# Fitting an antibody to the cortexillin-1 CH domain

Target, the calponin-homology (CH) domain of Dictyostelium discoideum cortexillin-1: IVQEKAFTAWVNSVLDKRGEKISDVGKDLSDGVKLIFFLELISSKKFNKKYDFEPKARINMIQNVALALKFLDEELKIKVQGIGSEDFVDNNKKMILGFLWTLYRKYR

Starting antibody Fv: VH: QITLKESGPTLVKPTQTLTLTCTFSGFSLSELIIMISWIRQPPGKALEWLASIDPNDEKDYNPSLKSRLTVTKDTSKNQVVLTMTNMDPVDTATYYCARAVMILIDYWGQGTLVTVSS VL: DIQMTQSPSSLSTSVGDRVTITCRASQDINSKLAWYQQKPGKAPKLLIYDATSLQSGVASRFSGSGSGTDFTFTISSLQPEDVATYFCQQYKSFPFTFGQGTKLEIK

Computed backbone of the complex, before any changes:
């Protein structure tokens, strides 16, 4: 479906400002690192929490994404329904696309 | 083939409520990135966006008209309905419904002229 | 609200000529600008999105350029079927706003 390509293109247009790129929005946000980069860039707010820059284990990926979602909720004041850290880590495409749609409507 | 068609009254008296229905085919409001938007064009003037609705029933309204507008949908019928209260002769315009993908409008209906006069 | 100022309001030129239409936004809209063609009695048709990207099925003589606040729409060689009204639209922020249109005619 065209949704994945559209959102991959949008995320890359943002990440390009930091010299970063993804191939597949359904999979390439799973460890939280580029998700954090993305949230900093669209919000113009600094992410000040420590996170694992190269997570190898599932738990470290979950922790990264949890910090990103907490940043979104607490610093950016954006409520996103029904998505948790495991949805990103486990490549839950439907939930990830719904998350990105909420952000797109606010930050495009 | 993607189509949208506006239906409703072509003549409305001042103070009455306008109800327009957009019936579309060739797609559904099942994908998150698809919205239906309403736009109008008064004779000789620029187009003016009125409202949009998405599959999650999230709605956006032009702030200058928000108190007068309501948009609703019936996904099973492939319909979106615009209601605009307290019509005035300045609201005479061609009213369009349109599909938007990632906020970008890519298909428009043919439009329906609504005249507001006594 | 972001105001879109389009110029010229009308234009009359010859088949084969290069046509240029400009659109200016009152605020930075990055590249969130679309160009539409509308013929009398017909639905508007999307030609260009994201300021520079050609919509599928649209002839290559149509192009767009610009970013930020200043945008240009070009027809490289005017054809008889290009007689229409052209307008820009920003979709950066709500409310979406439109240029007032350019009526293009052939001499």

The site is a helical surface bearing aromatic F7, W10, W101 and Y104, polar Q3 and positively charged R105, with I1 and R108 in loops. Antibody residues are marked heavy or light, and all others are the target's. Numbering is sequential along each chain. All structures and binding effects here are computed estimates that would need testing at the bench.

## The aromatic patch and the loops around it

Problem: Heavy E58 forms a salt bridge with R105, heavy M102 nestles against A6, F7, W101 and Y104, and light F94 contacts R108. Would heavy E58->D, heavy M102->I and light F94->L make binding worse or better?

Solution: Much worse, by prediction, so the start remains the working design. No reliable pose emerges to show which substitution is responsible.

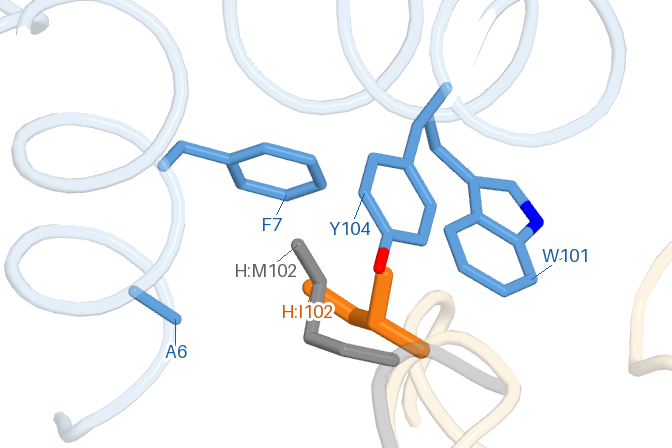
Heavy M102->I on the earlier pose, with the old side chain gray, the new orange, and target A6, F7, W101 and Y104 blue. Only one of the repeated predictions is pictured each time, with dashes for its possible hydrogen bonds; some don't hold up in repeat predictions, and the text doesn't count them.

Problem: Heavy I33 touches Q3, F7 and W101, heavy I103 meets Y104 and R108, and light Y91's backbone hydrogen-bonds to R108. What would you anticipate from heavy I33->L, heavy I103->A and light Y91->H?

Solution: A predicted decline. The pose is uncertain, though little alanine probably gives up some packing.

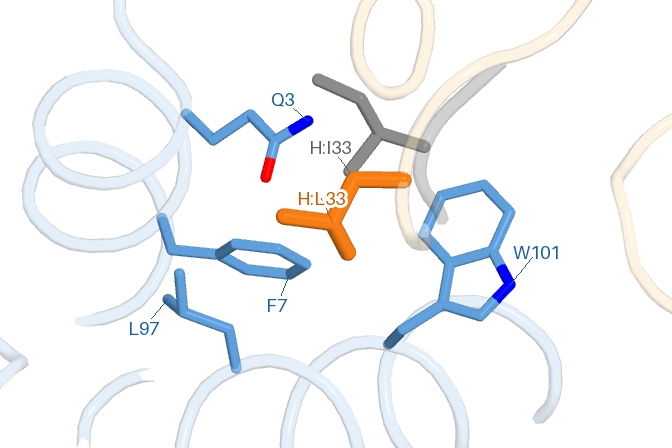
Heavy I33->L beside Q3, F7, L97 and W101.

Problem: Besides packing among the aromatics, heavy M102 hydrogen-bonds to Y104 through its backbone. Would the single mutant heavy M102->F bind more weakly or more strongly?

Solution: More weakly, the prediction says, with no dependable pose. A rigid ring may not fit where flexible methionine does.

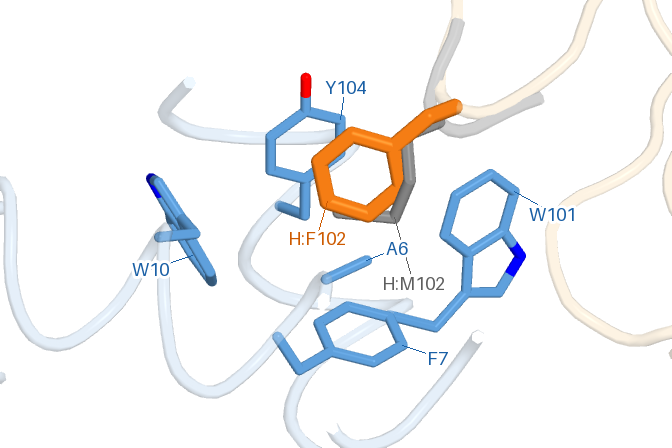
Heavy M102->F among F7, W10, W101 and Y104.

Problem: Heavy L32 meets W101 through packing and a backbone hydrogen bond, while light S93 grazes R108. Would heavy L32->T with light S93->I outcompete the working design?

Solution: No, it is expected to lose. Its placement is unresolved, so contacts offer no explanation.

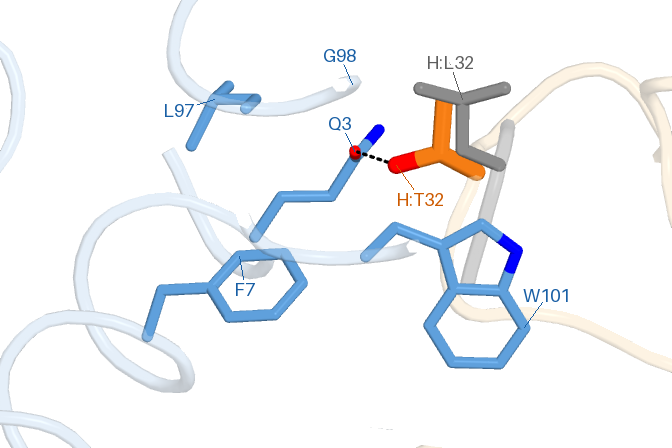
Heavy L32->T near Q3, G98 and W101.

Problem: Heavy I103 rests on Y104 and R108, light F94 on R108, and light S53 has no regular partner. Would heavy I103->F, light S53->N and light F94->L make binding worse or better?

Solution: Better, as computed, and this becomes the working design. Heavy F103 also reaches R105, neither new light residue holds a contact, and heavy M102 loses its bond to Y104. A ring against arginines may help, though no mutant isolates that effect.

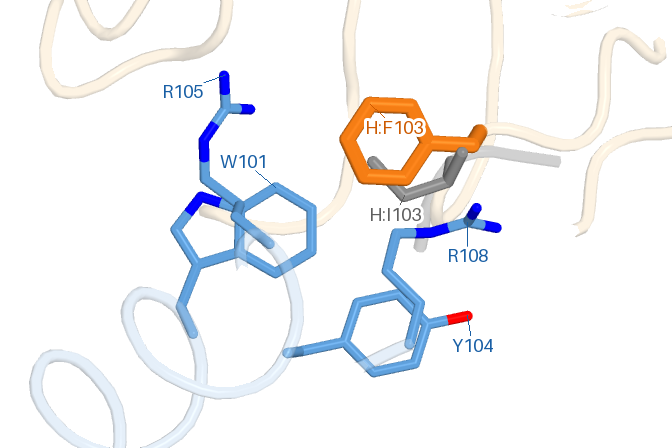
Heavy I103->F with W101, Y104, R105 and R108.

Problem: Heavy I36 makes no lasting target contact. What would you anticipate from heavy I36->V?

Solution: A predicted improvement, which is carried forward. Valine also stays off the target, and heavy E58 stops packing against R105, so contacts don't explain the gain.

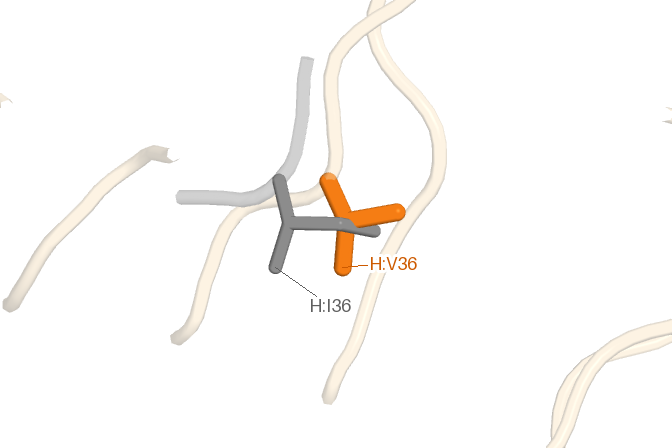
Heavy I36->V, with no target residue close enough to draw.

## Around W101 and the arginines

Problem: Heavy E31 brushes Q3, heavy I33 contacts Q3, F7 and W101, and heavy D54 hydrogen-bonds to W101 and pairs with R105. Would heavy E31->S, I33->D and D54->V weaken or strengthen binding?

Solution: Much weaker binding is predicted, without a trustworthy pose. Putting charge against aromatics while removing an arginine's partner is plausibly costly.

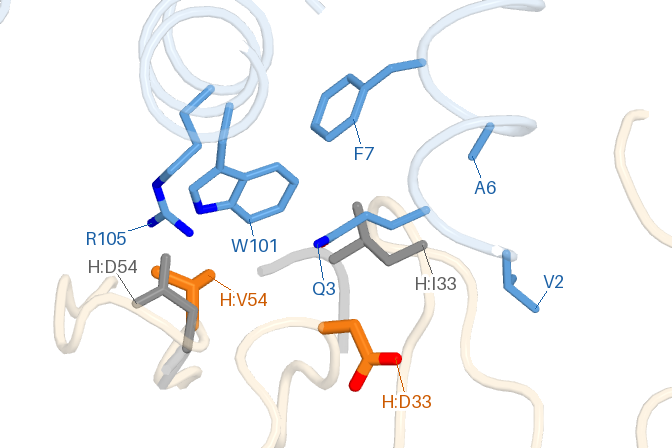
Heavy I33->D and D54->V on the earlier pose, near Q3, F7, W101 and R105.

Problem: Heavy D60 forms a salt bridge with R105. Would heavy D60->Q outcompete the working design?

Solution: No, it is expected to lose badly, and no clear pose emerges. Glutamine is polar but neutral, which suggests the charge matters.

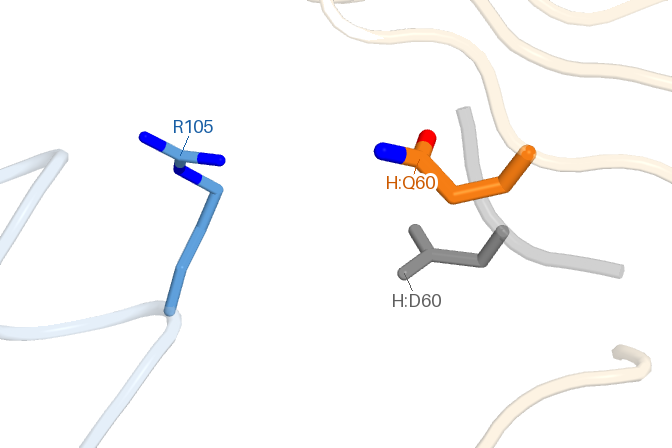
Heavy D60->Q beside R105.

Problem: Heavy L32 now only skims Q3, G98 and W101, as light Y91 does R108. Would heavy L32->D with light Y91->L make binding worse or better?

Solution: Far worse, by prediction. Neither replacement keeps a contact, and light K92 loses its backbone bond to R108, although heavy M102 gains packing against W101. Aspartate may be poorly suited to this largely nonpolar spot.

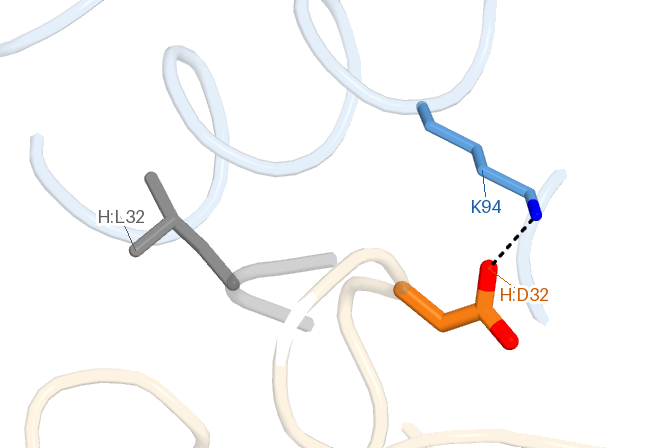
Heavy L32->D near K94, with the old binder laid onto the new pose.

Problem: Like heavy L32, light F96 makes only glancing contact, in its case with R108. What would you anticipate from heavy L32->W with light F96->Y?

Solution: A computed decline. Tryptophan packs against Q3, L97, G98 and W101 and adds hydrogen bonds, while light Y96 has no stable contact. The richer contacts leave the decline unexplained.

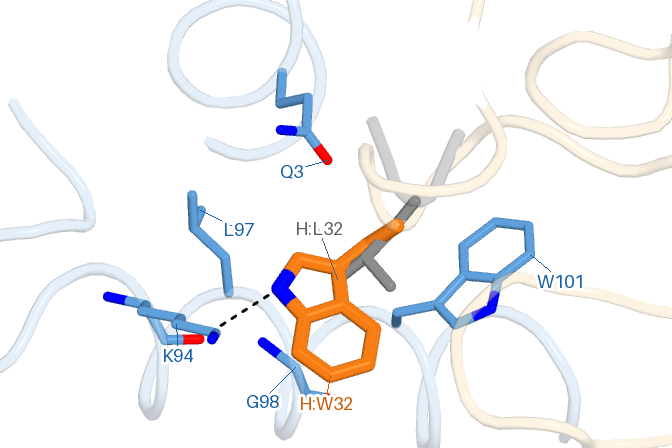
Heavy L32->W among Q3, K94, L97, G98 and W101.

Problem: Heavy L32 skims Q3, G98 and W101, and heavy F103 lies against W101, Y104, R105 and R108. Would heavy L32->I with F103->D bind more weakly or more strongly?

Solution: More strongly, the prediction says, and both join the working design. Heavy I32 packs against Q3, while heavy D103 hydrogen-bonds to Y104 and forms a salt bridge with R108. Heavy M102 regains its backbone bond to Y104 as light K92 loses its own to R108. Charge pairing may beat ring packing here, though either substitution could contribute.

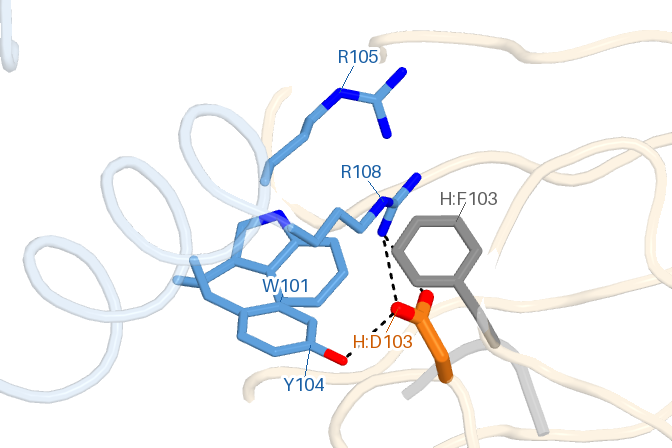
Heavy F103->D with W101, Y104, R105 and R108.

Problem: Heavy D60 now pairs with both R105 and R108, and heavy V101 touches I1 and Q3. Would heavy D60->Y with V101->T outcompete the working design?

Solution: No, it is predicted to lose. Threonine keeps valine's contacts, but tyrosine only grazes the arginines and heavy E58 loses its bridge to R105. Lost charge pairing again seems likely to matter.

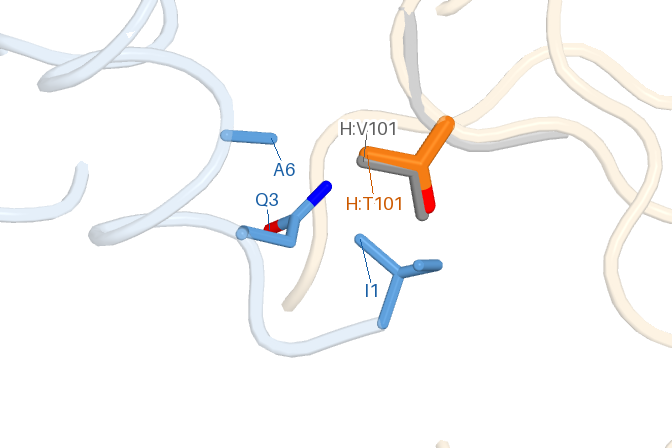
Heavy V101->T beside I1, Q3 and A6.

## The target's N-terminal end

Problem: Heavy V101 contacts I1 and Q3, heavy M102 meets A6, F7, W10 and Y104, and heavy L104 touches I1. Would heavy V101->L, M102->T and L104->A make binding worse or better?

Solution: Much worse, as modelled, with no settled pose. The two shortened side chains may leave hydrophobic surface uncovered.

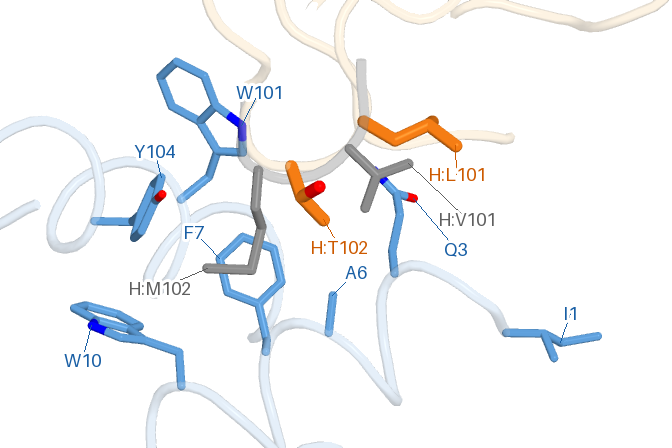
Heavy M102->T and V101->L near I1, Q3, F7, W10 and Y104.

Problem: Heavy I33 now covers L97, G98 and W101, and its backbone hydrogen-bonds to Q3. What would you anticipate from heavy I33->L alone?

Solution: A large predicted decline. Leucine keeps Q3 and L97 but loses G98 and W101, and heavy S30's backbone bond to K94 disappears. The two side chains are isomers, so the position of the branch probably decides the fit.

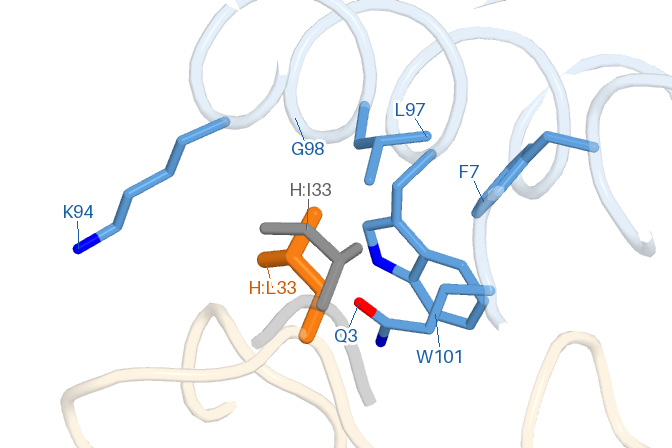
Heavy I33->L with Q3, K94, L97, G98 and W101.

## From W101 to R108

Problem: Heavy M35 rests on W101, heavy K59 brushes R105, and heavy D103 bonds to Y104 and R108. Would heavy M35->A, K59->W and D103->Y weaken or strengthen binding?

Solution: Much weaker binding is expected. The pose shifts, and although tyrosine packs broadly and hydrogen-bonds to R105, the other two replacements hold no contact. Losing methionine's packing and aspartate's salt bridge may outweigh the gains.

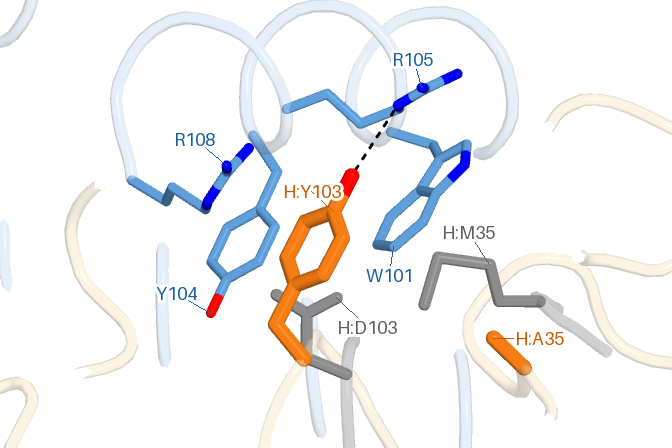
Heavy D103->Y and M35->A with W101, Y104, R105 and R108.

Problem: Heavy D54 engages W101 and R105, while light L94 grazes R108. Would heavy D54->P with light L94->F outcompete the working design?

Solution: No, it is predicted to fall far behind. Phenylalanine packs against R108, but proline scarcely reaches W101. The missing hydrogen bond and salt bridge are the likely cost.

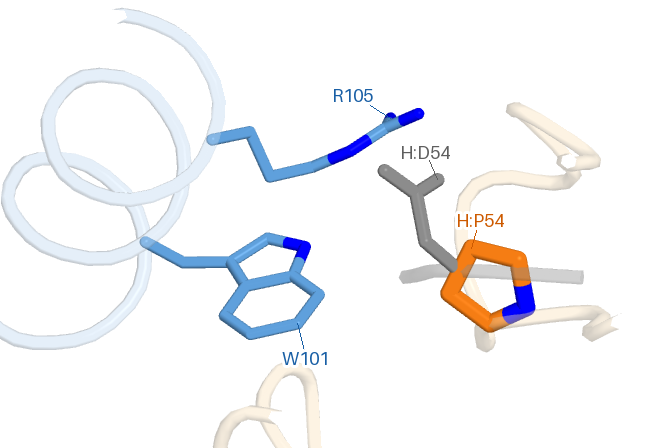
Heavy D54->P beside W101 and R105.

Problem: Heavy I32 touches Q3, while heavy D54 and D103 pair with R105 and R108 respectively. Would heavy I32->N, D54->Y and D103->I make binding worse or better?

Solution: Far worse, as computed, with no credible pose. Removing two acids that face arginines probably contributes.

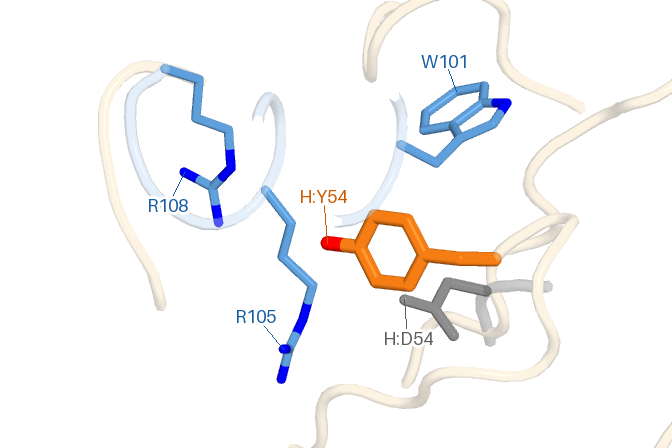
Heavy D54->Y near W101, R105 and R108.

Problem: Heavy M102 sits in the aromatic patch, and heavy D103 holds Y104 and R108. What would you anticipate from heavy M102->L with D103->G?

Solution: A steep predicted decline. The pose is uncertain, but branched leucine may fit poorly, and glycine has no charge and could loosen the loop.

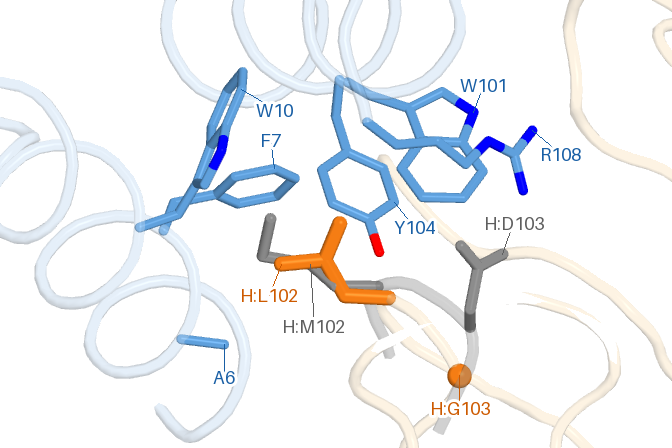
Heavy M102->L and D103->G among F7, W10, Y104 and R108.

## The whole interface

The best design carries heavy L32->I, I36->V and I103->D with light S53->N and F94->L. It is predicted to bind far better than the start, with moderate confidence in its modelled interface.

Final sequence: VH: QITLKESGPTLVKPTQTLTLTCTFSGFSLSEIIIMVSWIRQPPGKALEWLASIDPNDEKDYNPSLKSRLTVTKDTSKNQVVLTMTNMDPVDTATYYCARAVMDLIDYWGQGTLVTVSS VL: DIQMTQSPSSLSTSVGDRVTITCRASQDINSKLAWYQQKPGKAPKLLIYDATNLQSGVASRFSGSGSGTDFTFTISSLQPEDVATYFCQQYKSLPFTFGQGTKLEIK

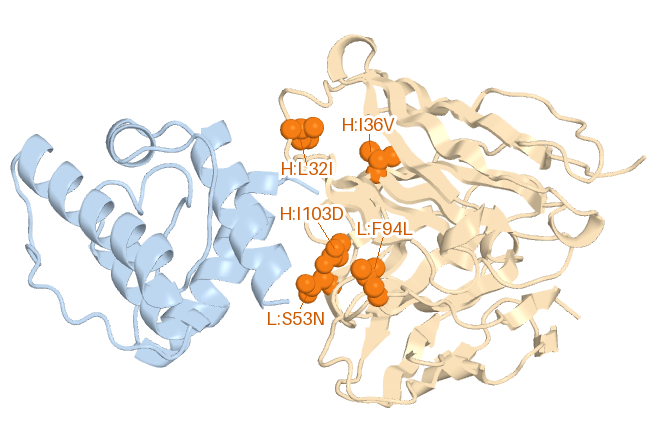
The final complex, with the target pale blue, the binder pale orange, and side chains that differ from the start as orange spheres.

The predictions favor closely fitted hydrophobic side chains over the target's aromatics: isoleucine at heavy 33 against L97, G98 and W101, and flexible methionine at heavy 102 against A6, F7, W10 and Y104. Heavy M35 adds packing on W101, and valine is preferred at heavy 36 without steadily touching the target.

Opposite R105 and R108, they favor acids at heavy 54, 58, 60 and 103, though only heavy 60 is tested alone. They argue against neutralizing those acids, putting charge at heavy 32 or 33, and adding bulk simply to gain contacts. Even a similar side chain is risky at heavy 33 or 102, where shape seems to count as much as hydrophobicity.